# Nanobody design against a Pantoea lysozyme inhibitor LprI-like N-terminal domain-containing protein

Target sequence: MKRLHKLALIAVSLGISASALAEDTCVKQPSDGALFQCTVQQKKLAEDDLNKEYQTAKKRIVQMYGTQKKLADDYVATLVDTQRSWLRYRDGQCKLEAFAAEEGSNANAVATNLCVIRIDKERTAILKQLPY

Starting nanobody (numbered sequentially, not by an antibody scheme): QVQLQESGGGLVQAGGSLRLSCAASGSITDDNEMGWYRQAPGKEREFVAAIVLGIITIYADSVKGRFTISRDNAKNTVYLQMNSLKPEDTAVYYCAVDVNVATKERYWGQGTQVTVSS

Predicted structure:
């Protein structure tokens, strides 16, 4: 009971922080082209961090269970499936957030990238808590 | 940047066995997830099996107990041993490697046909 409540609180607060950081980094760009390029670079950083944490989380799970191979395998298999489902969620959500901007426009690409950056950072924070 | 070459497909009677191979070239480590997918005519490509951290195996429910994925660390080759084959296993089988799951950077082989006759 106590561990479950602590985990829920941590996940909520970390998710909020990720969104604010992405917008602050790129807001001062002098042109639409520079803004877009900033979001491309920030998206790459967020995606690399997410991928790195995903790989590290799988290794932490294996290390935690030691010789209990079936439990480790089942936990990792669940994480792999969950992460692939989450990726479909992320892409759908970011399509919704960019929906009002015309496809192919810089405004659409920037809105998509900012959404991906935010959601990737939120997911990275959640992955850092594994294993439970 | 990564190339995948499948082999081992063919025609087999129901109840028979086949072994698929996927040789990978390029920069691949144990952190990369490698696996098999299949696509029957008129259907979407579906997950079959994956090997994670080089040793952890994951299977679709429809193939558990019949298929075994393995990896040869020295040859950078992934295998799919398919036993007790059924006509519904008929599909093109594709090897895949995930390089970065956040960017969806994934490489596919050309596919190998598996046909299971009644």
């Amino acid at each position: 009971m106590k561990r479950l409540h602590k985990l829920a609180l941590i996940a909520v607060s970390l998710g909020i922080s990720a969104s604010a950081l992405a917008e602050d980094t790129c807001v001062k760009q002098p042109s639409d082209g520079a803004l877009f390029q900033c979001t491309v670079q920030q998206k790459k950083l967020a995606e690399d961090d997410l991928n790195k944490e995903y790989q590290t989380a799988k290794k932490r799970i294996v290390q935690m269970y030691g010789t209990q191979k079936k439990l480790a395998d089942d936990y990792v298999a669940t994480l792999v499936d969950t992460q692939r489902s989450w990726l479909r969620y992320r892409d759908g959500q970011c399509k919704l957030e960019a929906f009002a901007a015309e496809e192919g426009s810089n405004a659409n690409a920037v809105a998509t990238n900012l959404c991906v950056i935010r959601i990737d950072k939120e997911r990275t924070a959640i992955l850092k808590q594994l294993p439970y | 940047q990564v190339q995948l070459q499948e082999s081992g497909g063919g025609l087999v009677q129901a109840g028979g066995s086949l072994r698929l191979s996927c040789a990978a070239s390029g920069s691949i480590t144990d952190d990369n997830e490698m696996g098999w997918y299949r696509q029957a005519p008129g259907k979407e490509r579906e997950f079959v099996a994956a090997i994670v951290l080089g040793i952890i195996t994951i299977y679709a429910d429809s193939v558990k107990g019949r298929f075994t994925i393995s990896r040869d660390n020295a040859k950078n080759t992934v295998y799919l041993q398919m036993n007790s084959l059924k006509p519904e296993d008929t599909a093109v089988y594709y090897c895949a490697v995930d390089v970065n799951v956040a960017t969806k950077e994934r490489y596919w082989g050309q596919g190998t046909q598996v046909t299971v006759s009644s």

All structures and binding changes here are computed predictions, not experimental observations.

## Design 1: E33A

Binder E33, in CDR1, forms salt bridges with target K58 and R84, hydrogen-bonds to Y54 and rests against V80. The binding prediction for E33A is much weaker than for the starting design, which remains the incumbent.

No reliable pose emerges. Alanine has neither the charge nor the reach to link two basic residues, so the mutation probably removes an anchor.

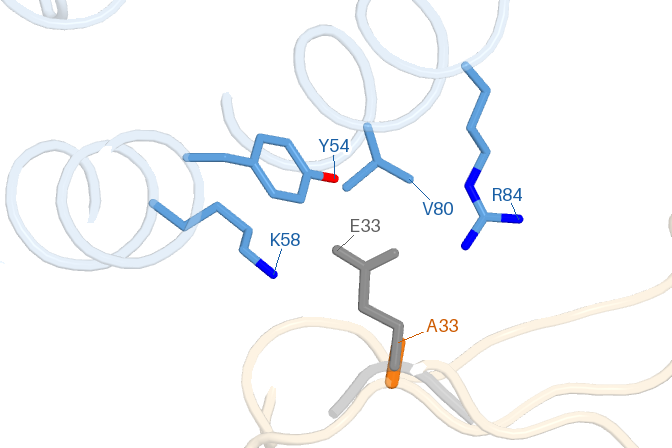
E33A overlaid on the earlier pose near target Y54, K58, V80 and R84, with the old side chain gray, the new one orange and target residues blue. Here and below, any dashes link polar atoms that lie close in one sampled model; the discussion ignores those that don't recur across predictions.

## Design 2: V52I

Binder V52, in CDR2, lies against target K58 and V80. With V52I, predicted affinity is higher than the incumbent's, and the mutation is carried forward.

I52 keeps only the K58 contact, but nearby the binder's I55 backbone gains a hydrogen bond to target K69, and binder I56 reaches target V62 and A72. The extra methyl group may help by reseating the loop.

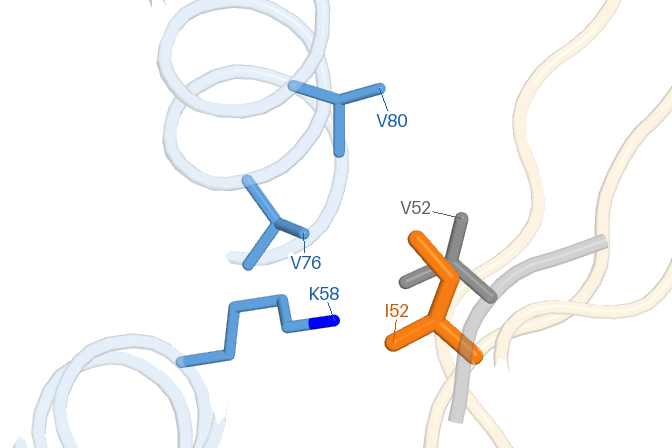
V52I beside target K58, V76 and V80.

## Design 3: T57N/N100E

Binder T57 (CDR2) makes a backbone hydrogen bond to target D73, and binder N100 (CDR3) touches target N51. Together, T57N/N100E appears in the model to disfavor binding, so the incumbent stays.

N57 keeps its backbone bond and adds a hydrogen bond to target K69. E100 still touches N51 but sits near the like-charged target D48. The longer side chain at 100 may fit poorly, though the two effects cannot be separated.

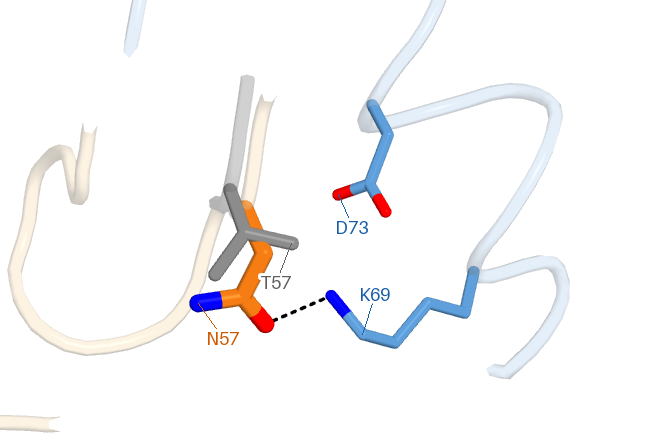
T57N beside target K69 and D73.

## Design 4: E33V/I52Q

Binder E33 engages target Y54, K58 and R84, while binder I52 leans on K58. E33V/I52Q is predicted to be a far looser binder than the incumbent and is dropped.

Again there is no trustworthy pose. Losing the carboxylate at 33 could suffice, as in design 1, so this says little about glutamine at 52.

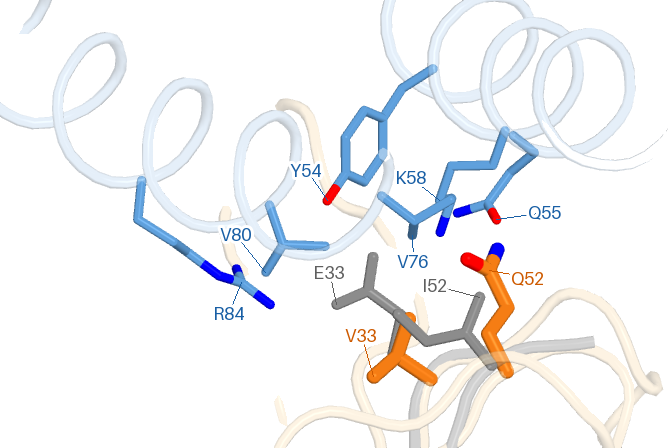
E33V/I52Q overlaid on the earlier pose near target Y54, K58, V80 and R84.

## Design 5: D31G/I58T

Binder D31 (CDR1) forms a salt bridge with target K59, and binder I58 (CDR2) sits against target A77. For D31G/I58T, modelled binding is diminished, and the incumbent holds.

G31 trades the salt bridge for a backbone hydrogen bond to target K58. The smaller, polar T58 finds no stable contact, and neighboring binder residues lose their links to target K69, A72 and D73. A loosened CDR2 is a plausible cause, although either mutation could be responsible.

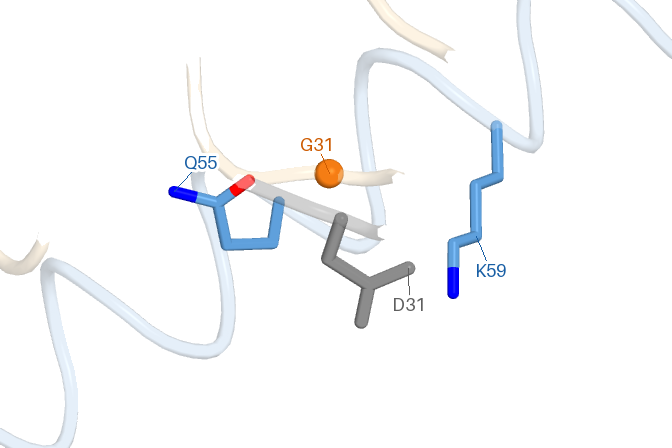
D31G beside target Q55 and K59.

## Design 6: V101S/K104G

In CDR3, binder V101 hydrogen-bonds through its backbone to target N51 and touches Y54 and R84. Binder K104 lies on target L87 and forms a salt bridge with D91. Predicted binding improves with V101S/K104G, which becomes the incumbent.

S101 keeps the backbone bond and the Y54 contact and adds another hydrogen bond to N51. G104 gives up the salt bridge and only grazes L87. Glycine's flexibility may let the loop settle, but the pair alone does not show which mutation helps.

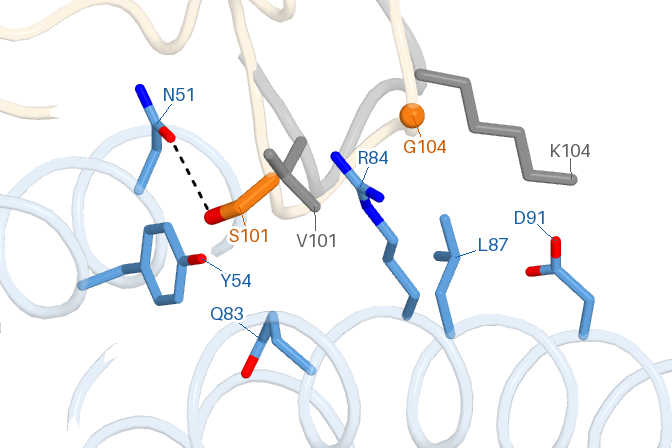
V101S/K104G beside target N51, Y54, R84, L87 and D91.

## Design 7: A102H/T103R

Binder A102, in CDR3, nestles against target E47 and L50, its backbone bonded to R90. Binder T103 brushes target E47 and L87. The A102H/T103R variant has lower predicted affinity than the incumbent and is set aside.

H102 spreads over target L50, N51, Y54 and Q83, and R103 forms a salt bridge with target D48 while approaching the like-charged K44. However, binder E33 loses its bridge to target K58, and binder S101 loses its N51 backbone bond and Y54 contact. The added bulk seems to displace existing interactions.

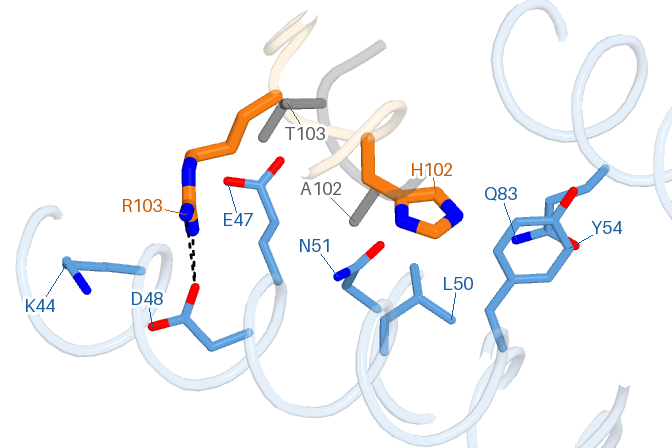
A102H/T103R beside target K44, E47, D48, L50, N51, Y54 and Q83.

## Design 8: I56V/G104P

Binder I56, in CDR2, covers target V62, A72, D73 and V76, while binder G104 skims target L87. As a pair, I56V/G104P is computed to disfavor binding strongly, leaving the incumbent in place.

The shorter V56 no longer reaches V62 or A72. P104 makes only glancing contact, and binder N100 loses target N51. Reduced hydrophobic packing, a stiffer CDR3 or both could explain the drop.

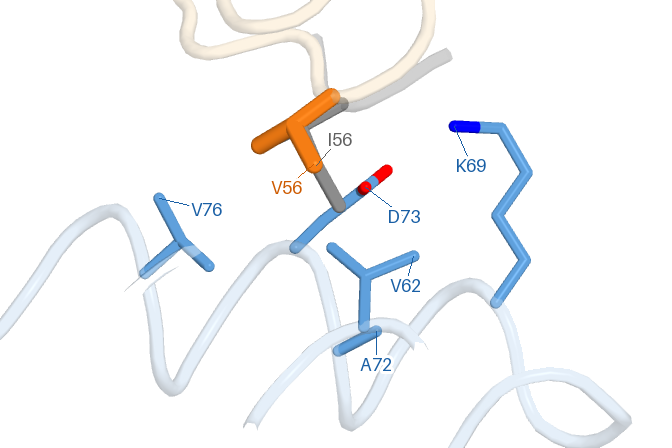
I56V beside target V62, K69, A72, D73 and V76.

## Design 9: S101V

Binder S101 hydrogen-bonds to target N51 through backbone and side chain, and touches Y54. The S101V reversion is predicted to bind about as tightly as the incumbent, so serine stays.

V101 keeps the backbone bond and fits against target N51, Y54 and Q83. Since the serine hydroxyl looks dispensable, K104G probably supplied the gain in design 6.

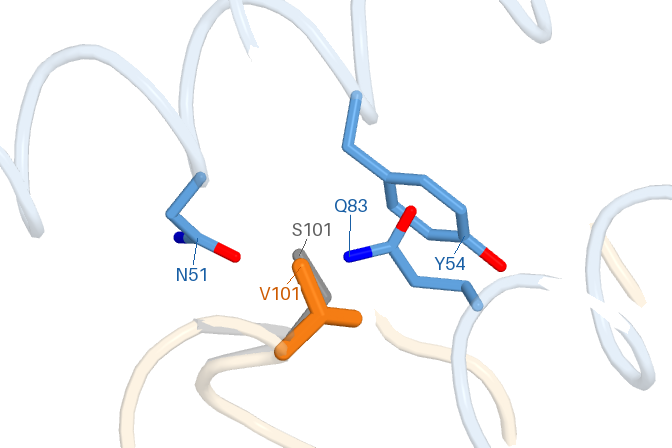
S101V beside target N51, Y54 and Q83.

## Design 10: L53Q/N100Y

Binder L53, in CDR2, lies along target K58 and K59, and binder N100 touches target N51. With L53Q/N100Y, predicted binding is greatly diminished, and neither mutation is kept.

Q53 retains both lysine contacts and hydrogen-bonds to target Q55. Y100 touches target E47, D48 and N51, with a hydrogen bond to D48. These contacts do not explain the loss; burying polar groups or accommodating the ring may carry a cost.

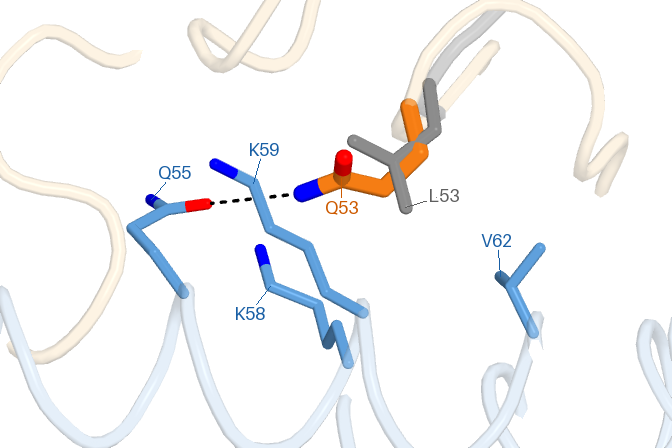
L53Q beside target Q55, K58, K59 and V62.

## Design 11: I52V/S101V

Binder I52 now touches target K58 and V76, and binder S101 engages target N51 and Y54. The binding prediction for I52V/S101V is essentially unchanged, and the incumbent is retained.

V52 makes the same contacts as isoleucine, and V101 behaves as in design 9. The advantage isoleucine showed in design 2 evidently depends on the surrounding sequence.

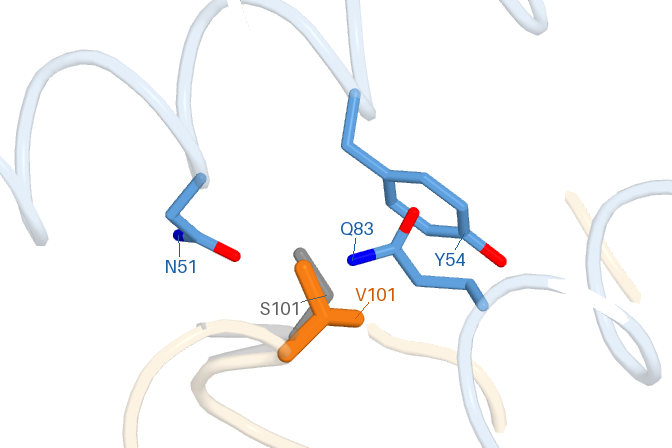
S101V beside target N51, Y54 and Q83.

## Design 12: D31P/T57Q

Binder D31 pairs with target K59, and the binder's T57 backbone bonds to target D73. D31P/T57Q has higher predicted affinity than the incumbent and replaces it.

Q57 keeps the D73 bond and adds one to target K69. P31 has no lasting contact, but binder D30 gains a backbone hydrogen bond to target Q55, and binder N32 engages target N51 and Y54. Proline may shape CDR1 to present these neighbors, although neither mutation is tested alone.

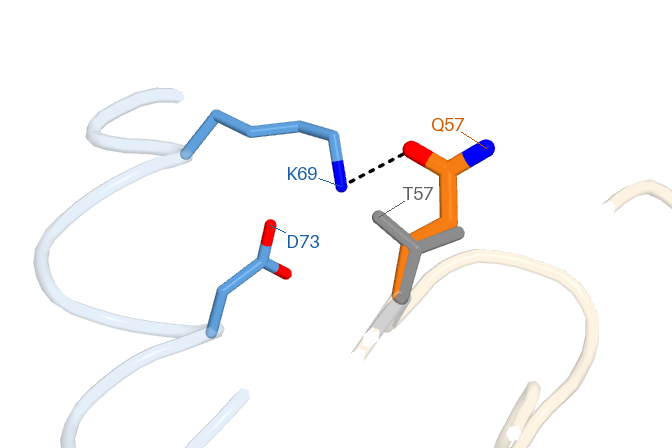
T57Q beside target K69 and D73.

## Design 13: N100K

Binder N100 rests on target N51, near the acidic D48. By itself, N100K appears to disfavor modelled binding and is not adopted.

K100 forms a salt bridge with D48, and a few contacts appear elsewhere, but binder D30 and N32 lose those they had just gained. Glutamate, tyrosine and lysine at 100 all occur in designs predicted to be weaker, suggesting that size matters more here than charge.

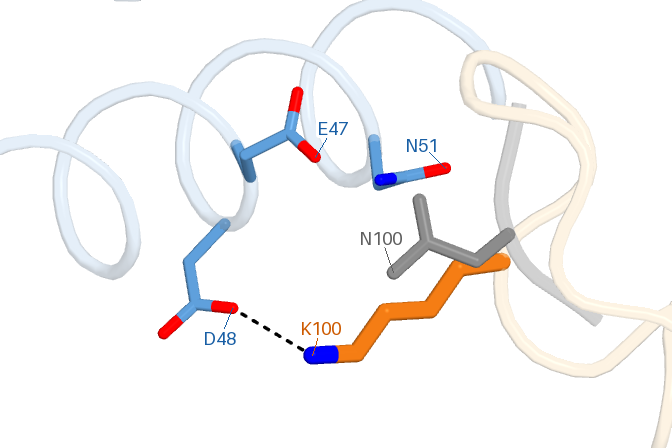
N100K beside target E47, D48 and N51.

## Design 14: Q57T/T103A

Binder Q57 hydrogen-bonds to target K69 and D73, and binder T103 touches target E47. Q57T/T103A is a much looser predicted binder than the incumbent, which stands.

T57 only brushes its former partners, while A103 still touches E47. Binder E33 also loses target Y54, K58 and V80. The interface seems to shift at its anchor, with neither mutation singled out.

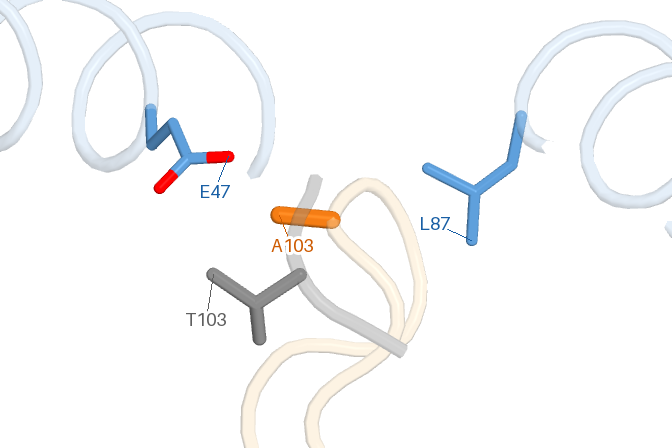
T103A beside target E47 and L87.

## Design 15: I55L/I58F

In CDR2, the binder's I55 backbone bonds to target K69, and binder I58 packs against target V76 and A77. For I55L/I58F, computed binding is diminished, so the incumbent is kept.

L55 loses the K69 bond, F58 touches only A77, and binder E33 again loses target Y54, K58 and V80. Both replacements are hydrophobic, so shape is the likelier problem.

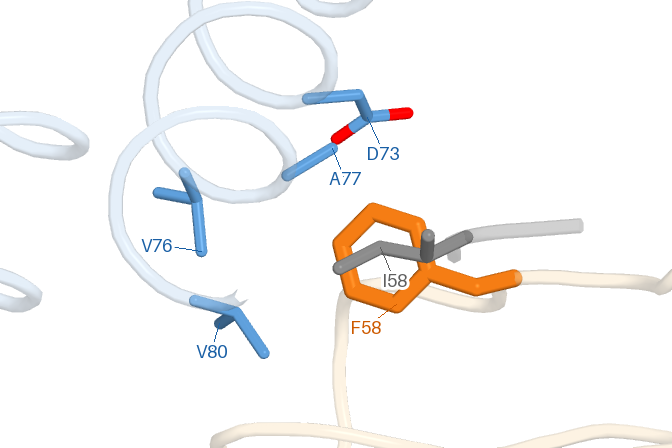
I58F beside target D73, V76, A77 and V80.

## Final design

The overall best is design 12, carrying D31P/V52I/T57Q/V101S/K104G. It has a confidently modelled interface and is predicted to bind far better than the starting nanobody.

Final sequence: QVQLQESGGGLVQAGGSLRLSCAASGSITDPNEMGWYRQAPGKEREFVAAIILGIIQIYADSVKGRFTISRDNAKNTVYLQMNSLKPEDTAVYYCAVDVNSATGERYWGQGTQVTVSS

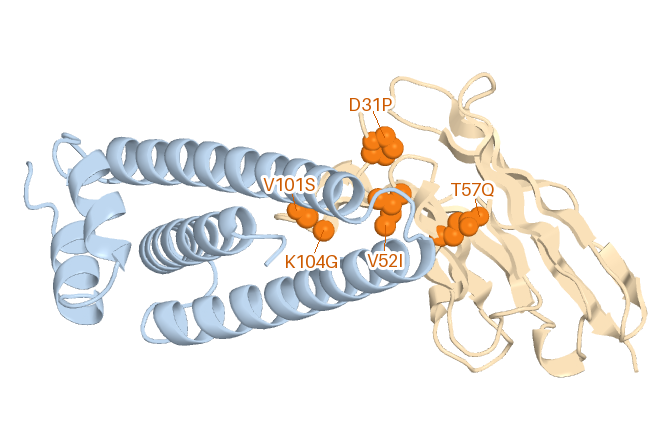
The final complex, with the target pale blue, the binder pale orange and side chains that differ from the start as orange spheres.

## What this target wants from a binder

The predictions favor glutamate at binder position 33, bridging target K58 and R84 and hydrogen-bonding to Y54. Binder D98 and framework Y37 also engage R84.

In CDR2, they favor aliphatic side chains against the target's lysine stems and its V62, A72, V76 and A77 patch: isoleucine or valine at 52, leucine at 53, and isoleucine at 56 and 58. Binder I55 and Q57 add hydrogen bonds around target K69 and D73. P31 is favored together with Q57. Several of these preferences rest only on paired mutations.

In CDR3, they favor compact residues near target E47, L50 and N51: asparagine at 100, serine or valine at 101, alanine at 102 and threonine at 103, followed by glycine at 104.

The predictions argue against removing the E33 carboxylate, trimming the packing of binder I56 or I58, and adding bulk at 100, 102 or 103. New salt bridges to target D48 do not pay off when established contacts are lost.